The target is a DUF3173 domain-containing protein from Bacillota.

Target sequence: MLIVTKEDLMNLGYGKYQAEDIIRKAKAVMVSKGYAYYLNKRLGRVPVGAVESVLGIELESIAKEVETVG

Starting nanobody, numbered sequentially along the chain: EVQLVESGGGVVQPGRSLRLSCAASGFSISRSLMHWVRQAPGKGLEWIGNIANTEFINYNPSLKSLVTISRDDSTNTLYLQMNSLRAEDTAIYYCAKSLFYRERGRLVGIMAYWGKGTLVTVSS

Co-folded model of the target and the binder:
């Protein structure tokens, strides 16, 4: 499972405070799904799916191989 | 097929405003990280900004006061509003879509799909 950190988000172009806000909201998403582990204020690692929920975008893309010709 | 078509460019006088459009097809802009980028004559590419959703819009700090990015999810269209245009804003303006993939477990993003661009000329 891909994990997202503040550093990953900053590398995508988000400012420090935006990245922190996204992580906080992603942790809230995980808590809402029943994962109390994410109540930890010091935790800075979240599943990519939670970040996708916050941003509304797909973050896992695999370039589709052109499956031509067997 | 992913396609991006920019429009709304043309010749405008300094100090005026202009709104560019980017019509997207083959994917949903509402679930994509979309960008505006420009290239002035004889210069390199300059990133203008991007949008994930209305809460998360980022701008190049040097352009932040001059531009606004928005989108209309119902028409799958991305917009760039430019105000107080100057001669240095003359450029080809592109919209682009990111792809993301994993590299050694880390998230990596690239601007993988680009439109053909629309020319904006700011001239007296």
């Amino acid at each position: 499972m891909l994990i997202v950190t503040k550093e990953d988000l900053m590398n995508l172009g988000y400012g420090k405070y935006q990245a922190e806000d996204i992580i906080r909201k992603a942790k809230a998403v995980m808590v809402s799904k029943g994962y109390a582990y994410y109540l930890n204020k010091r935790l800075g690692r979240v599943p990519v799916g939670a970040v996708e929920s916050v941003l509304g975008i797909e973050l896992e893309s695999i370039a589709k191989e052109v499956e031509t010709v067997g | 097929e992913v396609q991006l078509v920019e429009s709304g460019g043309g010749v405008v006088q300094p100090g005026r405003s202009l709104r560019l459009s980017c019509a997207a097809s083959g994917f949903s802009i509402s679930r994509s990280l979309m960008h505006w980028v420009r290239q002035a004559p004889g210069k390199g590419l300059e990133w203008i900004g991007n949008i994930a959703n209305t809460e998360f819009i980022n701008y190049n700090p040097s352009l932040k006061s001059l531009v606004t990015i928005s989108r209309d999810d119902s028409t799958n269209t991305l917009y760039l509003q430019m105000n107080s245009l100057r001669a240095e804003d003359t450029a080809i303006y592109y919209c682009a879509k990111s792809l993301f993939y994993r590299e050694r477990g880390r998230l990596v993003g690239i601007m993988a799909y680009w439109g053909k661009g629309t020319l904006v000329t700011v001239s007296s």

Every structure and outcome here is computed, and none has been confirmed by experiment.

Binder F56, in CDR2, rests against target I22, V54 and L55. Is the F56->V variant a stronger or weaker binder than the starting design?

Prediction: A weaker one. No reliable pose emerges, perhaps because valine is too small to cover this hydrophobic patch. The starting design remains the template, the best so far, on which each step builds.

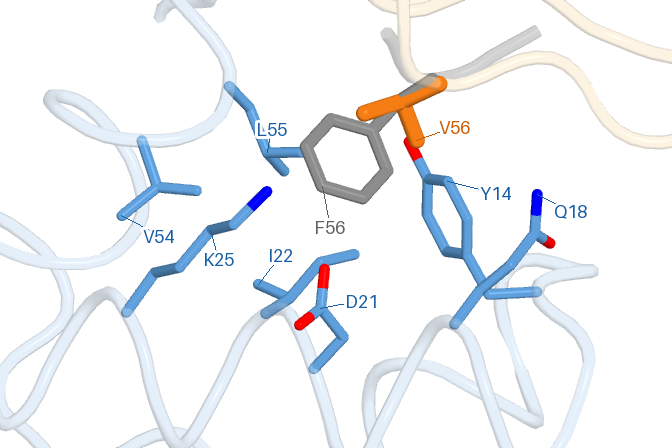
F56->V near target I22, V54 and L55, with the old side chain gray, the new one orange and target residues blue. These views use one predicted model apiece and draw its polar contacts as dashes; only those that persist from model to model count as bonds in the text.

What does F56->P, at the same patch, do to the interaction?

Prediction: It loosens it, and the binder's placement is uncertain. Proline removes the aromatic ring and may also distort the backbone. The template stays.

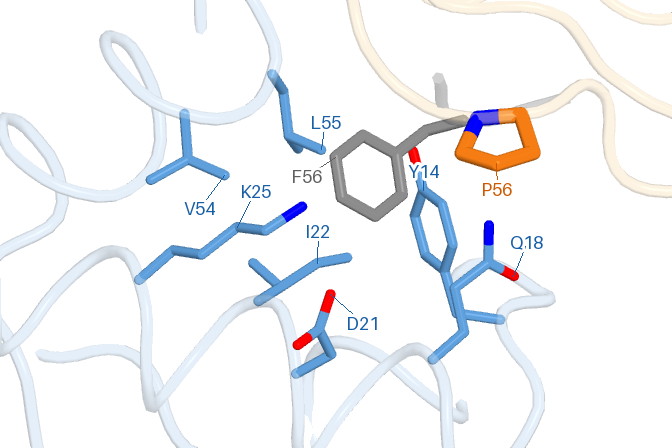
F56->P beside target I22, V54 and L55.

Binder R106, in CDR3, forms a salt bridge with target E7. Is R106->K a gain, a loss or neutral for binding?

Prediction: A gain, and this variant becomes the template. Lysine keeps the positive charge but loses the bridge and only grazes target D8, so the contacts do not explain the improvement.

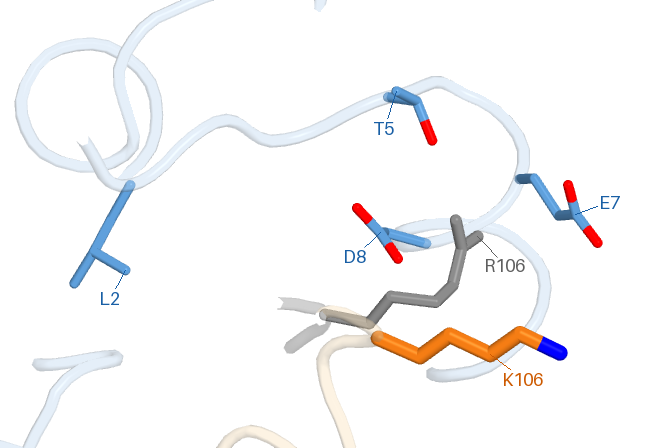
R106->K near target E7 and D8.

Binder F100, in CDR3, lies against target L12, I57 and L59. What's the verdict on F100->M?

Prediction: Unfavourable, with much weaker binding and no dependable pose. Flexible methionine probably cannot replace a broad, rigid ring among these aliphatic side chains. F100 stays.

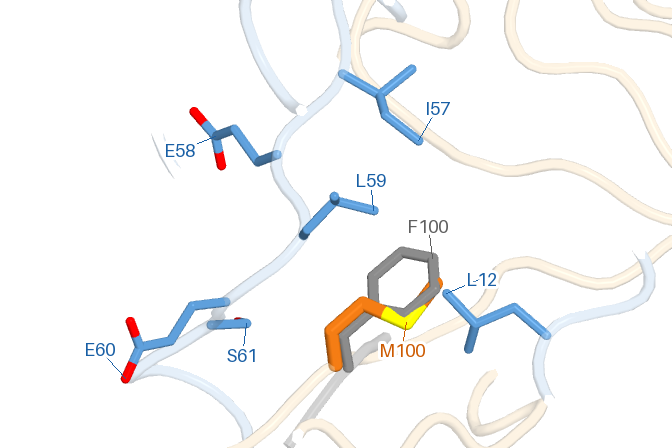
F100->M with target L12, I57 and L59.

Binder L33, in CDR1, just brushes target Y14 and I57. Does L33->F weaken or strengthen the grip?

Prediction: It weakens it greatly, leaving the complex ill defined. The ring may be too bulky for the space that leucine occupies. L33 stays.

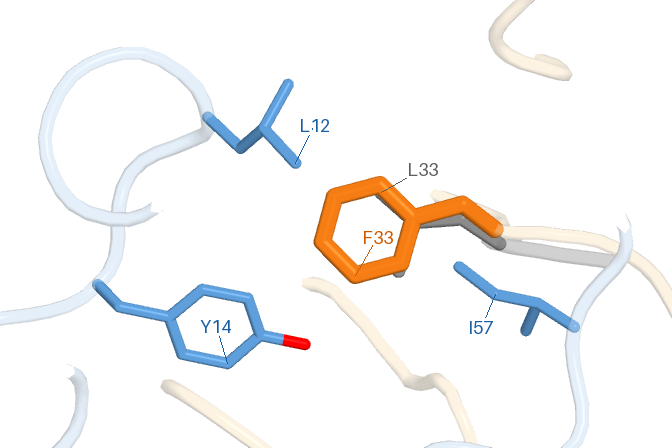
L33->F near target L12, Y14 and I57.

Does F100->L, replacing the ring that meets target L12, I57 and L59, make a stronger or weaker binder than the template?

Prediction: A weaker one, so it is dropped. Leucine still meets target L59 and makes a backbone hydrogen bond with target A63, but no longer packs against L12 or I57. It seems too small to span the patch.

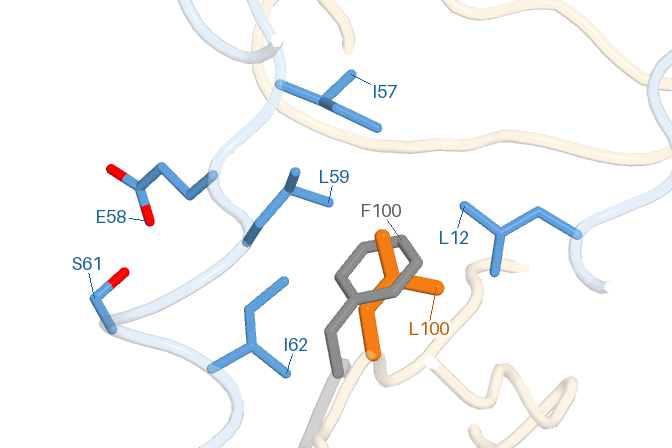
F100->L among target L12, I57 and L59.

F56->Y adds a hydroxyl to the ring that sits on target I22, V54 and L55. What happens to the interaction?

Prediction: It loosens, and F56 stays. Tyrosine keeps those contacts and adds hydrogen bonds to target D21 and K25. These may not repay the cost of taking polar groups out of water.

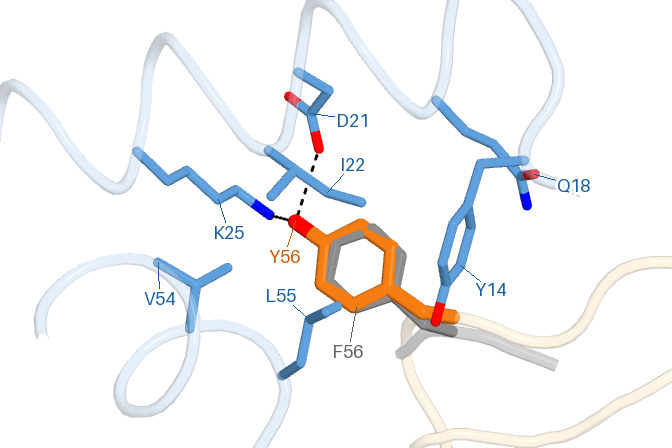
F56->Y with target D21, I22, K25, V54 and L55.

Binder Y101, in CDR3, makes only glancing contact with target I62. Is Y101->E a gain, a loss or neutral?

Prediction: A loss, so Y101 stays. Glutamate skims target S61, while binder N58 gains a hydrogen bond to the target G13 backbone. The contacts offer no clear cause, though a negative charge may be unwelcome near target E60 and E65.

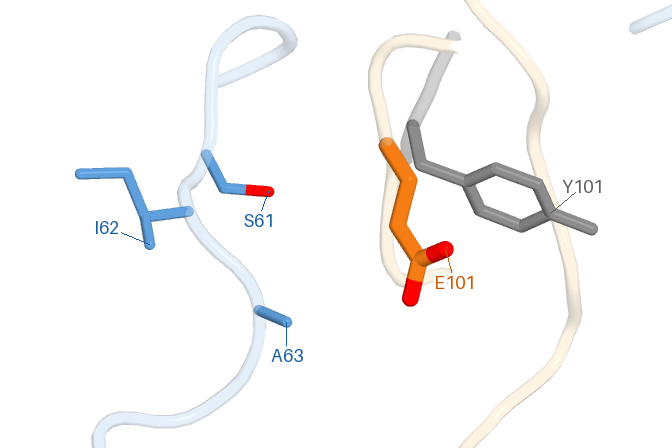
Y101->E beside target S61, I62 and A63.

Binder N58, in CDR2, hydrogen-bonds to target Q18. What's the verdict on N58->A?

Prediction: Favourable. Binding improves, and the mutation joins the template. Alanine fits against target G13 and Y14. Binder W47 now meets target G13, binder A52 meets target I57, and binder N50 hydrogen-bonds to the target L12 backbone. Meanwhile, binder F100 loses target I57, and binder R102 loses its bonds to target I3 and D8. The smaller side chain probably lets CDR2 settle closer.

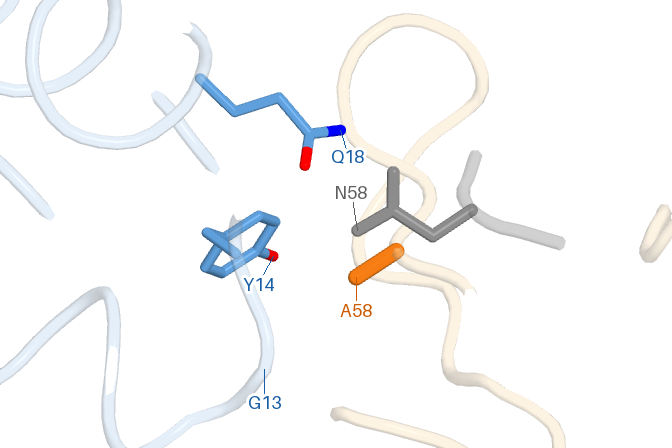
N58->A near target G13, Y14 and Q18.

Binder L33 still lies at the edge of target Y14 and I57. Does L33->K weaken or strengthen the grip?

Prediction: It weakens it sharply, and no trustworthy pose is found. Lysine likely puts a charge into nonpolar surroundings. The template is unchanged.

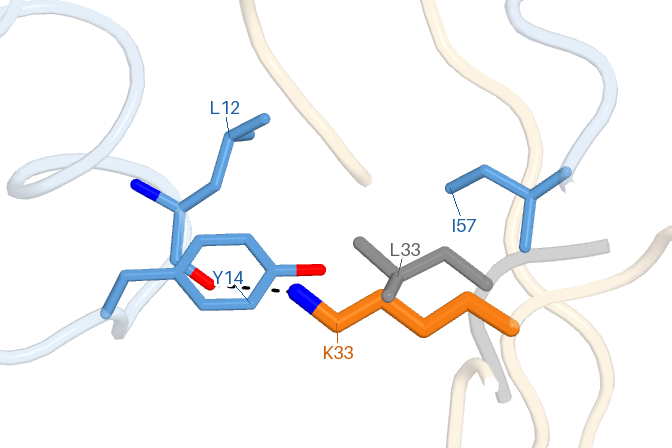
L33->K with target L12, Y14 and I57.

Binder S30, in CDR1, scarcely reaches target G56 and I57. Is the S30->Q variant a stronger or weaker binder?

Prediction: Neither; it binds about equally, and S30 is kept. Glutamine makes the same faint contacts, which suggests a peripheral position.

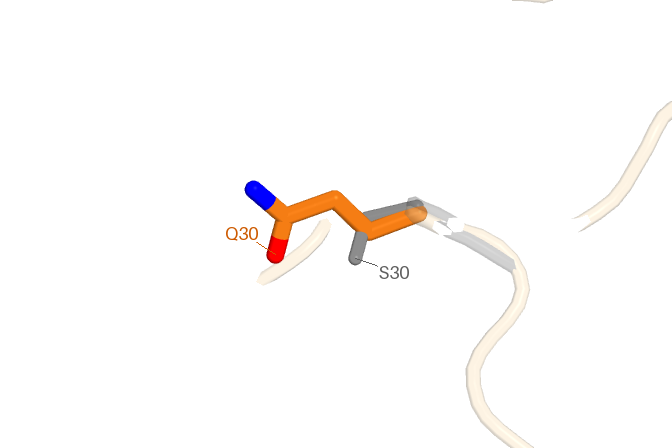
S30->Q, with no target residue close enough to be drawn.

Binder L107, in CDR3, leans on target L2 and L59. What does L107->Q do to the interaction?

Prediction: It loosens it severely, and the binder cannot be placed with confidence. A polar amide is presumably a poor partner for these leucines. L107 stays.

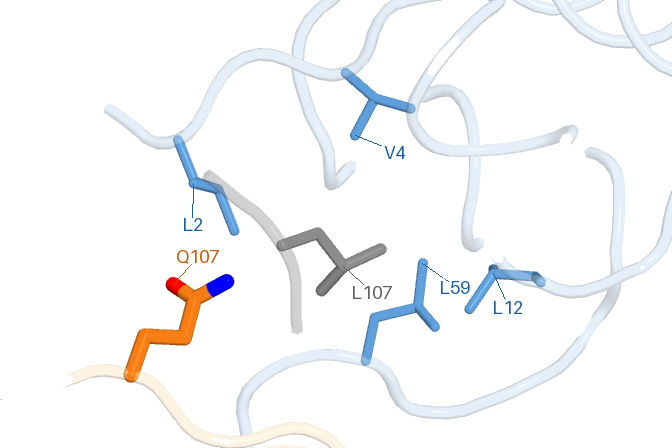
L107->Q laid onto the template's pose, near target L2, V4, L12 and L59.

In the current template, binder F56 contacts target Y14, I22, K25, V54 and L55. Is F56->I a gain, a loss or neutral?

Prediction: A loss, so it is not kept. Isoleucine holds all of these except K25. Binder E55 loses its salt bridge to target K25, along with its closeness to the like-charged target D21, and binder N53 stops packing against target L55. The ring's shape appears to matter beyond its hydrophobicity.

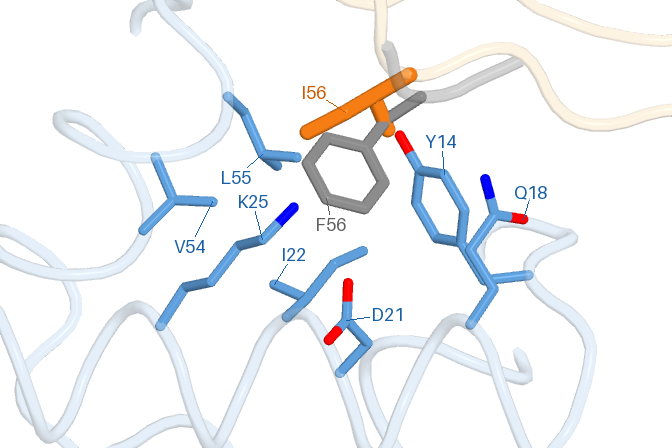
F56->I among target Y14, I22, K25, V54 and L55.

Binder F100 now rests on target L12 and L59. What's the verdict on F100->L in this template?

Prediction: Unfavourable, with far weaker binding. Leucine retains only target L59, again suggesting that it takes the ring to reach L12. F100 stays.

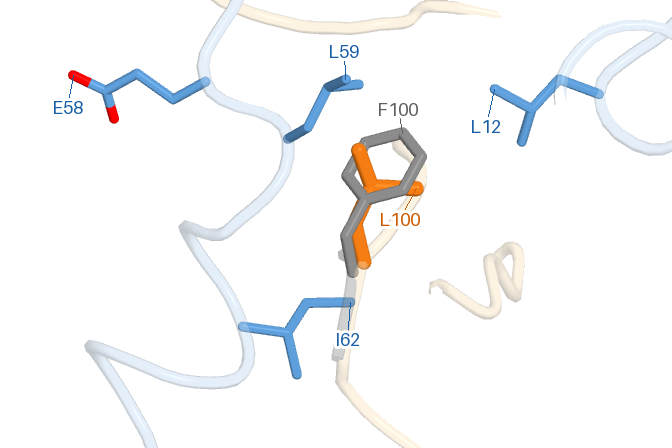
F100->L near target L12, L59 and I62.

With binder F56 covering target Y14, I22, K25, V54 and L55, does F56->V weaken or strengthen the grip?

Prediction: It weakens it greatly and is dropped. Valine keeps only target Y14 and L55, and binder N53 and E55 lose the same contacts as with isoleucine. The shorter side chain likely leaves more of the patch uncovered.

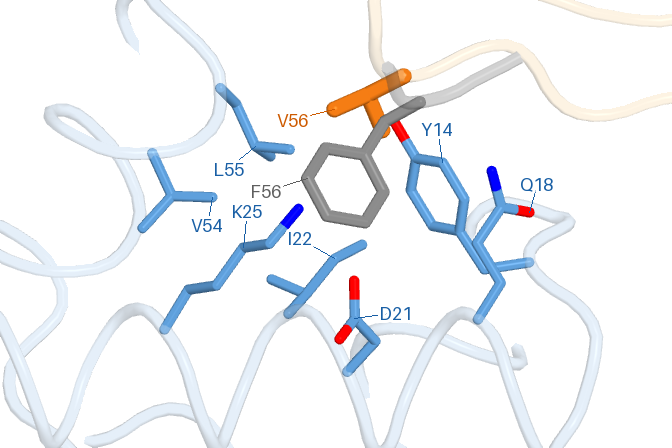
F56->V with target Y14, I22, K25, V54 and L55.

L33->W replaces the leucine lightly touching target Y14 and I57. Is the variant a stronger or weaker binder?

Prediction: A much weaker one, without a settled pose. As with phenylalanine, crowding is a plausible cause, whether against the target or within the binder. L33 stays.

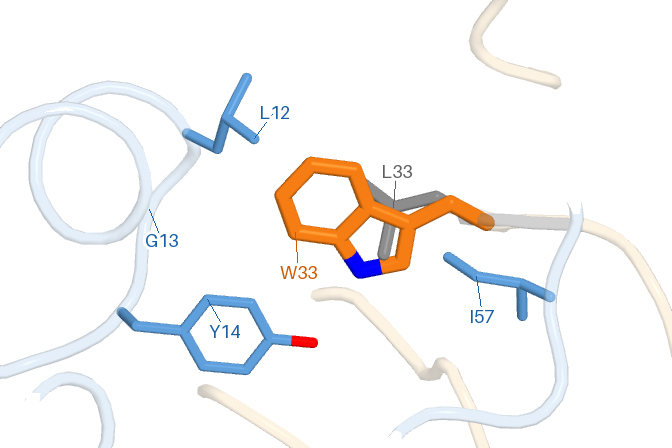
L33->W beside target L12, G13, Y14 and I57.

Binder S32, in CDR1, has only slight contact with target I57. Is S32->Y a gain, a loss or neutral?

Prediction: A gain, carried into the template. Tyrosine lies against target E58, although binder N53 gives up its packing with target L55. The larger side chain probably covers surface that serine cannot reach.

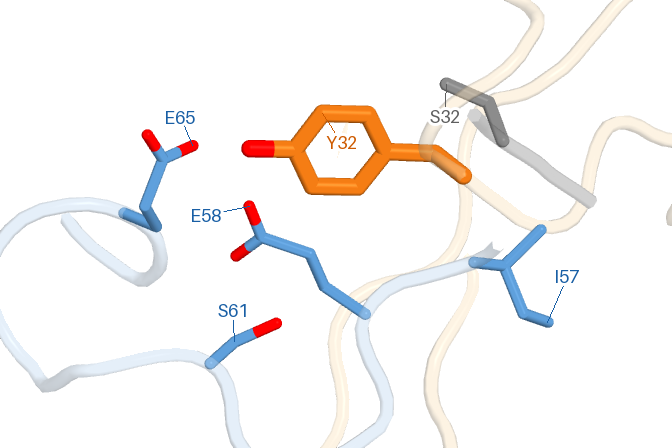
S32->Y near target I57, E58, S61 and E65.

Binder A58 sits against target G13 and Y14. What's the verdict on A58->N, which restores the starting residue?

Prediction: Unfavourable, with much weaker binding and no reliable pose, so A58 stays. This fits a preference for a small side chain here. Earlier templates do dock with asparagine, so the size of the penalty may depend on the surrounding sequence.

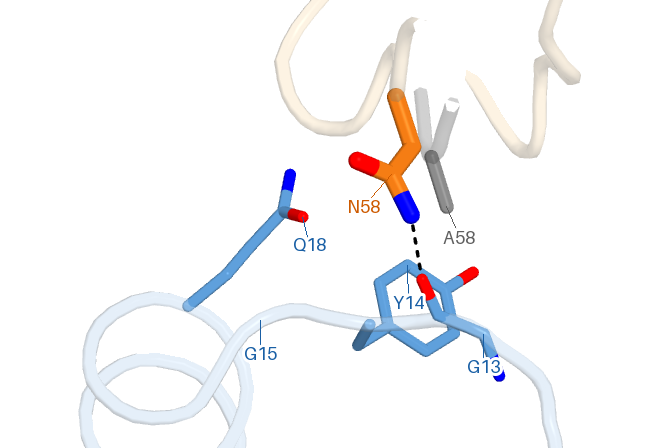
A58->N with target G13, Y14, G15 and Q18.

Binder R102, in CDR3, contacts target L2 and forms a salt bridge with target E60. Does R102->F weaken or strengthen the grip?

Prediction: It strengthens it, and the variant becomes the template. Phenylalanine loses the bridge but nestles against target L2 and V48. Binder F56 gains contact with target D21 and K25, and binder L107 trades target L2 for D8. Covering nonpolar surface seems to be worth more here than the charge pair.

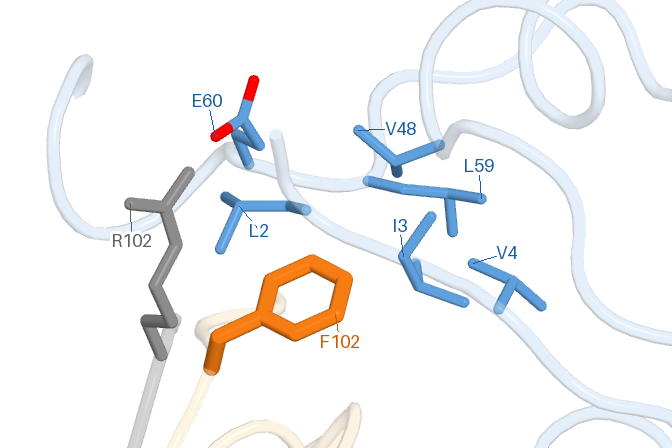
R102->F near target L2, V48 and E60.

Which design comes out best overall?

It is the one carrying S32->Y + N58->A + R102->F + R106->K, which is predicted to bind far better than the start and has a confidently modelled interface.

Final sequence: EVQLVESGGGVVQPGRSLRLSCAASGFSISRYLMHWVRQAPGKGLEWIGNIANTEFIAYNPSLKSLVTISRDDSTNTLYLQMNSLRAEDTAIYYCAKSLFYFERGKLVGIMAYWGKGTLVTVSS

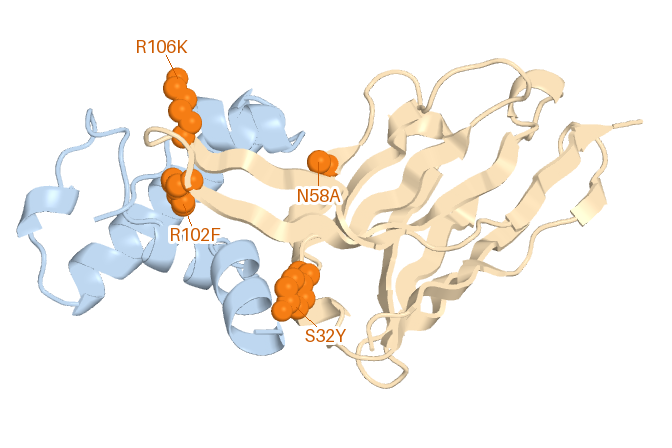
The whole final complex, with the target pale blue, the binder pale orange and the side chains that differ from the start as orange spheres.

What does this target want from a binder?

The predictions favor phenylalanines on its hydrophobic patches: binder F56 on the helical target residues I22, V54 and L55, binder F100 on target L12 and L59, and binder F102 on target L2 and V48. They also favor leucine at binder positions 33 and 107, facing target I57 and L59 respectively, and a small alanine at binder 58 beside target G13 and Y14. Tyrosine is preferred to serine at binder 32, and lysine to arginine at binder 106, while binder 30 accepts serine or glutamine.

Polar contacts surround this core in the model. Binder R31 pairs with target E58, binder E55 pairs with target K25, and binder N50 and N53 hydrogen-bond to the target's backbone, though no step mutates these residues.

The predictions disfavor replacing the rings at binder 56 and 100 with nonaromatic side chains, adding a hydroxyl at 56, placing an aromatic ring or lysine at 33, and using glutamate at 101 or glutamine at 107. Overall they favor close nonpolar fit, even where it costs a hydrogen bond or a salt bridge.